Scientist: The target is a Helicobacter methyltransferase FkbM domain-containing protein: MKIDTDGFDFKVLRSARETLEMHKPCIYFEWDKFHLEAQNENVLSIFSFLGELGYEWAIIYDNFGNLLCTISTSDTQNLALLMKYTKISNCNIFYYDVLLFHSISDCEEYLRYKGV

The starting antibody Fv, numbered sequentially along each chain, is: VH: QVQLTESGPGLVAPSQSLSITCTVSGFSLTGYAVHWVRQPPGKGLEWLVVIRSSGTAFYNSALKSRLSISKDNSKSQVFLKMNSLQTDDTAMYYCARGTAMDYWGQGTTLTVSS VL: DIELTQSPATLSVTPGDSVSLSCRASQSVEEFLHWYQQKSHESPRLLIKYASQLESGIPSRFSGSGSGTDFTLSINSVETEDFGMYFCQQEFTPPYTFGGGTKLEIK

Every structure and binding outcome here is predicted, and none is measured.

What does VH S53→G do?

Colleague: It ranks worse than the starting design. In CDR-H2, serine hydrogen-bonds to the backbone of target E52 and G54. Glycine makes only a backbone bond to E52, so the hydroxyl probably matters.

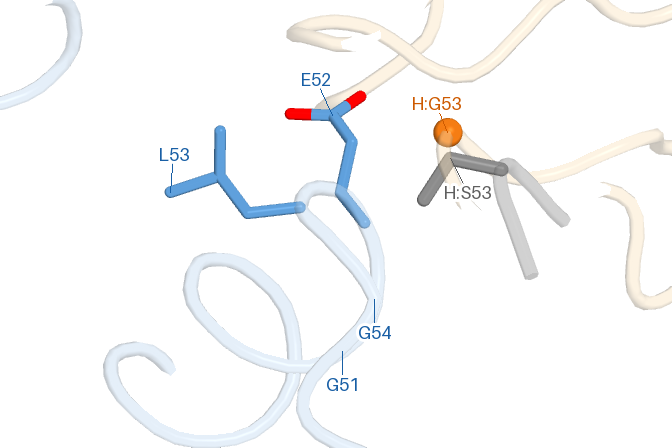
VH S53→G beside target E52 and G54, with the old side chain gray, the new residue orange and the target blue. The close-ups each come from a single predicted structure, whose polar contacts are dashed; the discussion ignores those that don't recur across predictions.

Scientist: And VL F32→L with VL Y50→K?

Colleague: The pair underperforms in silico. VL F32 in CDR-L1 rests against target L44 and T76, and VL Y50 in CDR-L2 against target S45. The candidate has no reliable placement, and neither substitution can be blamed alone.

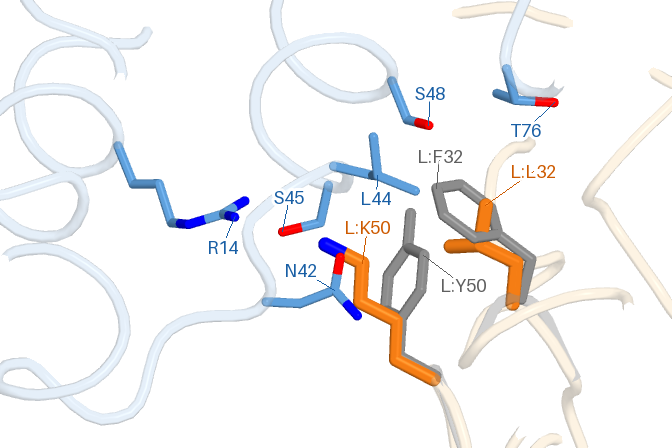
VL F32→L and Y50→K, overlaid on the earlier pose, near target L44, S45 and T76.

Scientist: What about VH S53→T?

Colleague: That is a large predicted loss. Threonine keeps a hydroxyl, but its extra methyl may not fit against the target backbone at E52 and G54. The modelled complex is too uncertain to confirm this.

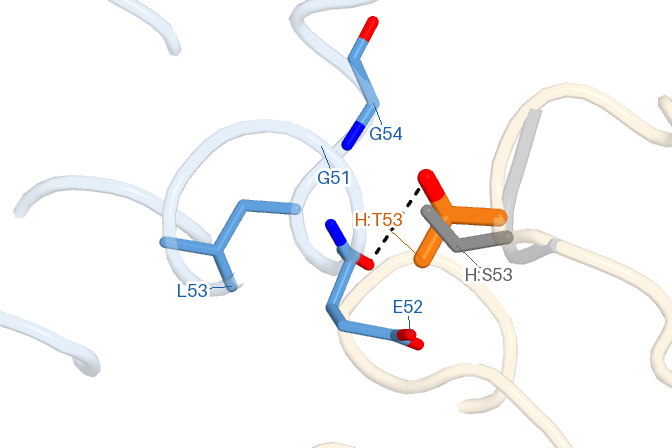
VH S53→T beside target G51 through G54.

Scientist: How does VL T93→K fare?

Colleague: It ranks better and becomes the template for further substitutions. Both residues at this CDR-L3 position lie against target Q77, so the contacts don't explain the gain.

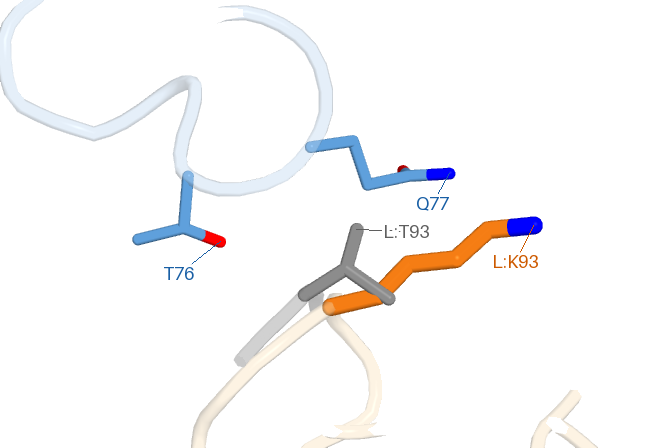
VL T93→K near target T76 and Q77.

Scientist: And VH A33→S?

Colleague: It is expected to be a stronger binder, and is carried forward. This CDR-H1 residue already bonds to target E52 through its backbone. Serine adds a side-chain hydrogen bond, plausibly because a small donor suits that glutamate.

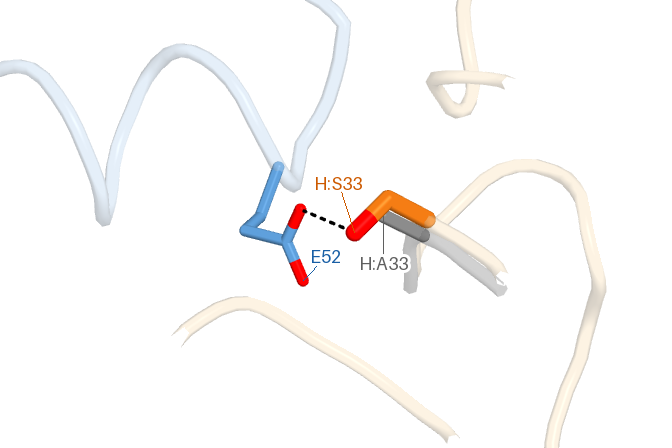
VH A33→S beside target E52.

Scientist: What happens with VL Y50→S plus VL K93→I?

Colleague: The candidate ranks far worse. The template's tyrosine meets target S45 and its lysine meets target Q77, but the replacements cannot be placed with confidence. Either change could be responsible.

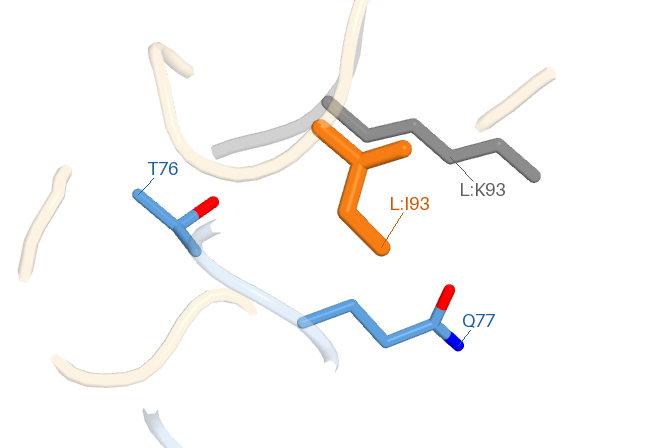
VL K93→I near target T76 and Q77.

Scientist: And VH R52→K together with VH S53→N?

Colleague: They underperform badly in silico. VH R52 forms a salt bridge with target E56, hydrogen-bonds to T73 and touches G51 and S74, while VH S53 holds the target backbone. Altering both may disrupt CDR-H2's fit, though no dependable arrangement emerges.

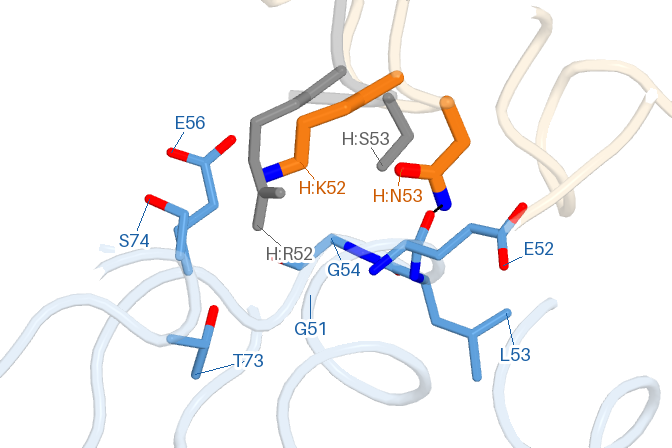
VH R52→K and S53→N near target G51 through G54, E56 and T73.

Scientist: What does VH Y32→D give?

Colleague: A large predicted loss. The tyrosine lies against target R17, and its backbone bonds to that of target E52. Aspartate's position is uncertain, but a charge complementary to arginine apparently cannot replace the ring.

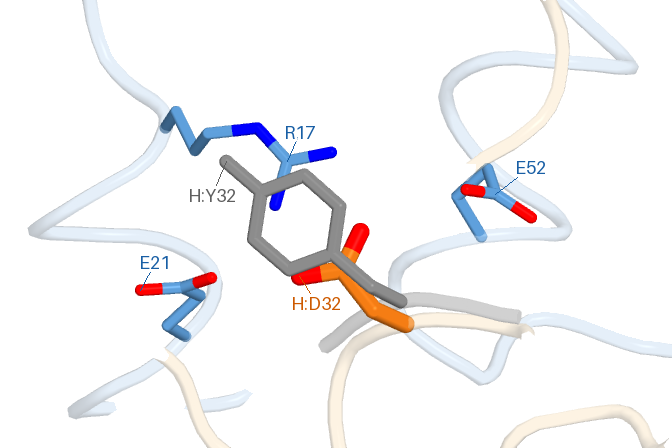
VH Y32→D, overlaid on the earlier pose, near target R17, E21 and E52.

Scientist: How about VH S53→G on the current template?

Colleague: It ranks worse here too. The bonds to the target backbone disappear, leaving glycine just grazing target E52. VH Y32 and S33 gain packing against that glutamate, but S33 loses a hydrogen bond to it, suggesting the two serines work together.

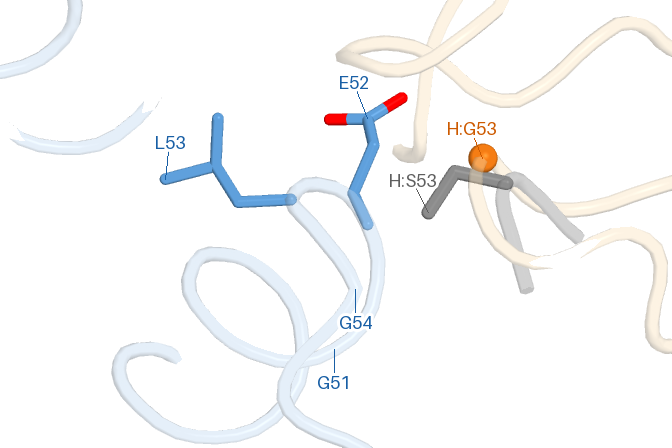
VH S53→G beside target E52, L53 and G54.

Scientist: And VL F32→I?

Colleague: It ranks about the same, so the template stays. Isoleucine still contacts target L44 and T76, suggesting the ring is dispensable. Elsewhere, VH T30 gains a hydrogen bond to target E21, while VL F92 loses contact with target A80.

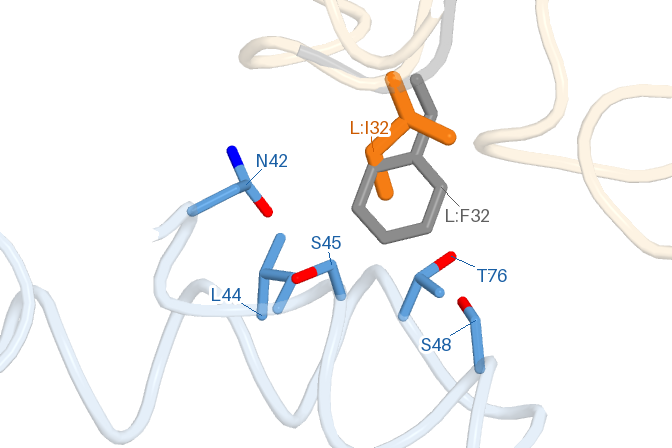
VL F32→I near target L44 and T76.

Scientist: What about VH S33→R with VL K93→G?

Colleague: That is expected to be a much weaker binder. It removes the hydroxyl bonded to target E52 and the side chain touching target Q77. Arginine may be too bulky, but the new contacts are unresolved and the two effects cannot be separated.

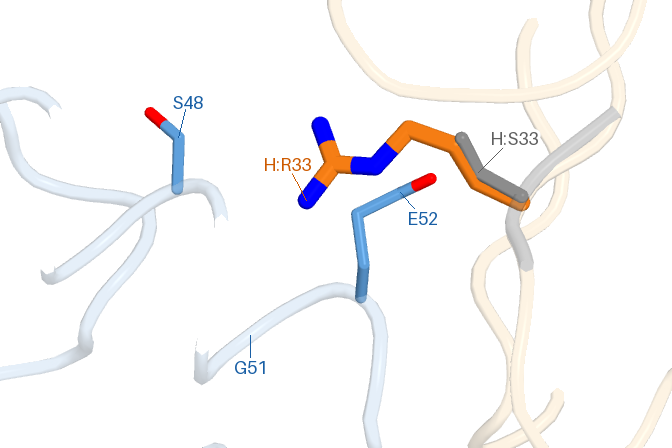
VH S33→R, overlaid on the earlier pose, near target S48, G51 and E52.

Scientist: And VH S33→K alone?

Colleague: It ranks far worse. Despite its positive charge, lysine hardly contacts target E52, and the serine's hydrogen bonds are gone. VH T99 also loses its packing there. Fit seems to matter more than charge.

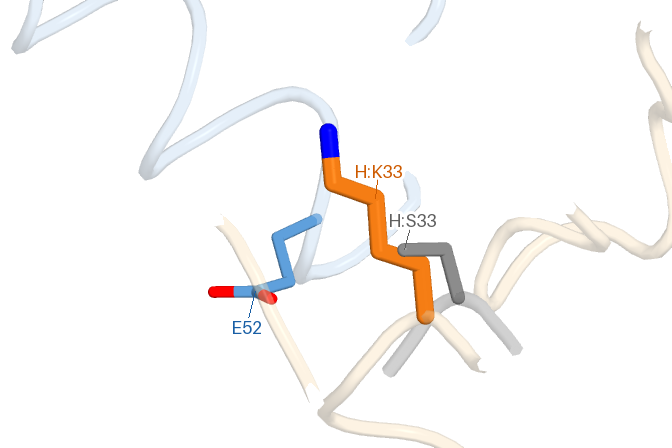
VH S33→K beside target E52.

Scientist: How does VH S53→L do?

Colleague: It underperforms by a wide margin in silico. No trustworthy pose emerges, but leucine cannot make the hydroxyl's bonds to the target backbone and, like threonine, is probably too large.

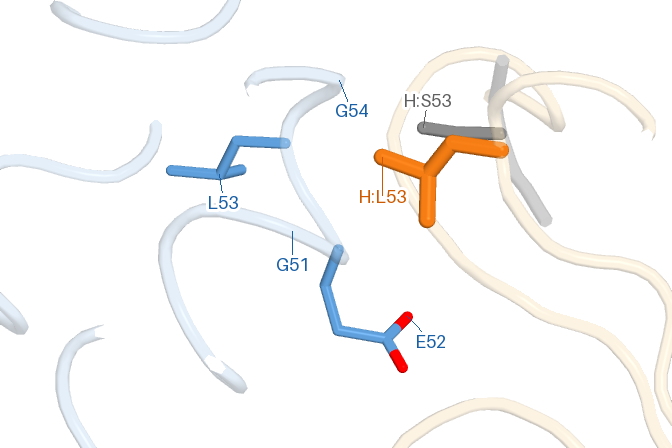
VH S53→L beside target G51 through G54.

Scientist: What about VH T99→H, in CDR-H3?

Colleague: The predicted loss is large. Threonine sits against target E52 and bonds to it through the backbone. Histidine's ring may crowd that spot, although its placement is unclear.

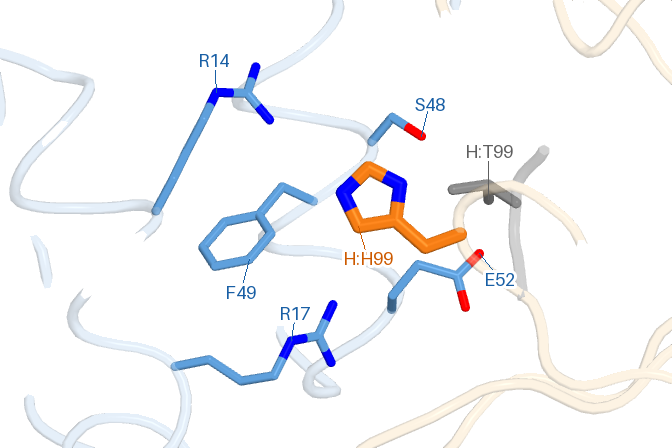
VH T99→H near target R17, S48 and E52.

Scientist: And VH R52→L with VL F32→V?

Colleague: Together they rank far worse. Leucine cannot reproduce arginine's polar bonds to target E56 and T73, and valine offers less surface to target L44 and T76. Either could contribute, and there is no convincing complex to consult.

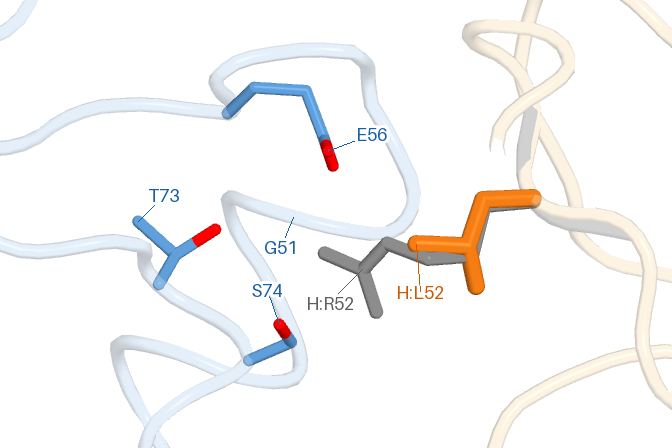
VH R52→L, overlaid on the earlier pose, near target G51, E56, T73 and S74.

Scientist: What comes of VH S53→G plus VL F92→W?

Colleague: A predicted loss. Tryptophan keeps the contacts with target T76, Q77 and A80 and reaches L44, which VL E30 stops touching. Glycine bonds only to target E52's backbone. Although CDR-H1 gains some contacts, VH S33 loses a hydrogen bond to that glutamate and VH T99 its packing. Glycine alone also ranks worse, so tryptophan need not be at fault.

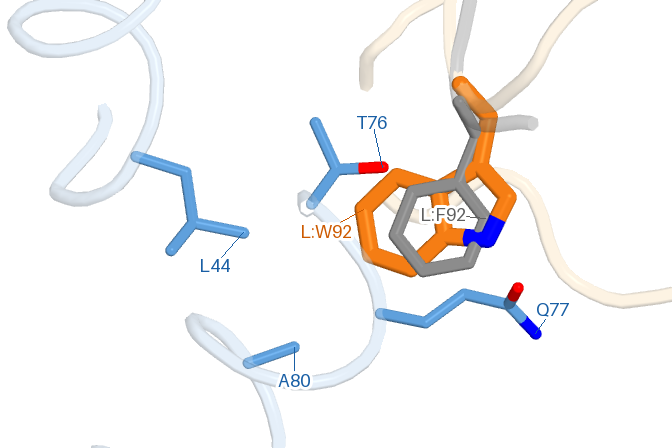
VL F92→W near target L44, T76, Q77 and A80.

Scientist: And VL E31→G with VL F32→L?

Colleague: This candidate outperforms the template in silico and replaces it. Glycine, like the glutamate, only brushes target N42. Leucine keeps target L44 but loses T76, and VL F92 loses target A80. Across the interface, VH S28 and T30 gain hydrogen bonds to target E21. The Fv may settle differently, but neither substitution can take sole credit.

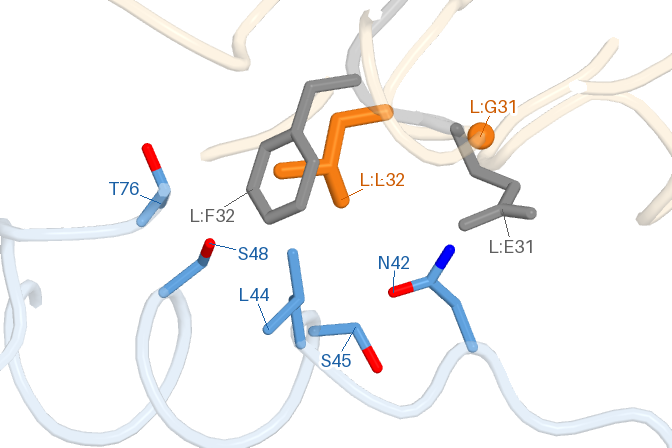
VL E31→G and F32→L near target N42, L44 and T76.

Scientist: What does VH R52→K do alone?

Colleague: Its ranking is essentially unchanged, so arginine stays. In this template arginine merely rests on target G51, and lysine skims G51, E52, E56 and S74. This hints that VH S53→N drives the loss in the earlier pair, though the templates differ.

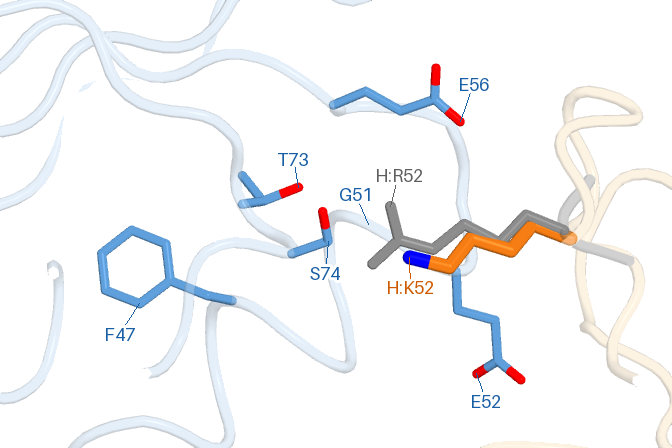
VH R52→K near target G51, E52, E56 and S74.

Scientist: Which design is best overall?

Colleague: The one carrying VH A33→S with VL E31→G, F32→L and T93→K. It ranks far better than the start and has a confidently predicted interface: VH: QVQLTESGPGLVAPSQSLSITCTVSGFSLTGYSVHWVRQPPGKGLEWLVVIRSSGTAFYNSALKSRLSISKDNSKSQVFLKMNSLQTDDTAMYYCARGTAMDYWGQGTTLTVSS VL: DIELTQSPATLSVTPGDSVSLSCRASQSVEGLLHWYQQKSHESPRLLIKYASQLESGIPSRFSGSGSGTDFTLSINSVETEDFGMYFCQQEFKPPYTFGGGTKLEIK

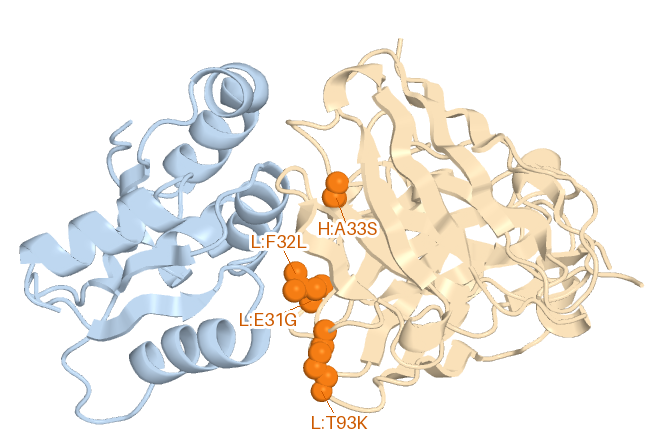
The final complex, with the target pale blue, the binder pale orange and side chains that differ from the start as orange spheres.

Scientist: What does this target want from a binder?

Colleague: The predictions favor small, polar residues around target E52: serine at VH 33 and 53, and threonine at VH 99. They also favor keeping VH Y32's ring against target R17. In the best design, further hydroxyls flank this core, with VH S28 and T30 bonding to target E21, and VH S54 and T56 to target E56.

On the VL side, they favor hydrophobic contact with target L44 from L32 and F92, with L32 accompanied by G31, and lysine at 93 beside target Q77. VL Y50 covers target S45, and VL E30 pairs with target K84. Isoleucine at VL 32 and lysine at VH 52 appear tolerable in the templates where each is tried alone.

The changes to avoid, by these predictions, are shrinking or enlarging VH S53, long basic residues at VH 33, histidine at VH 99 and aspartate at VH 32. Around target E52 and R17, an opposite charge seems a poor trade for a close fit.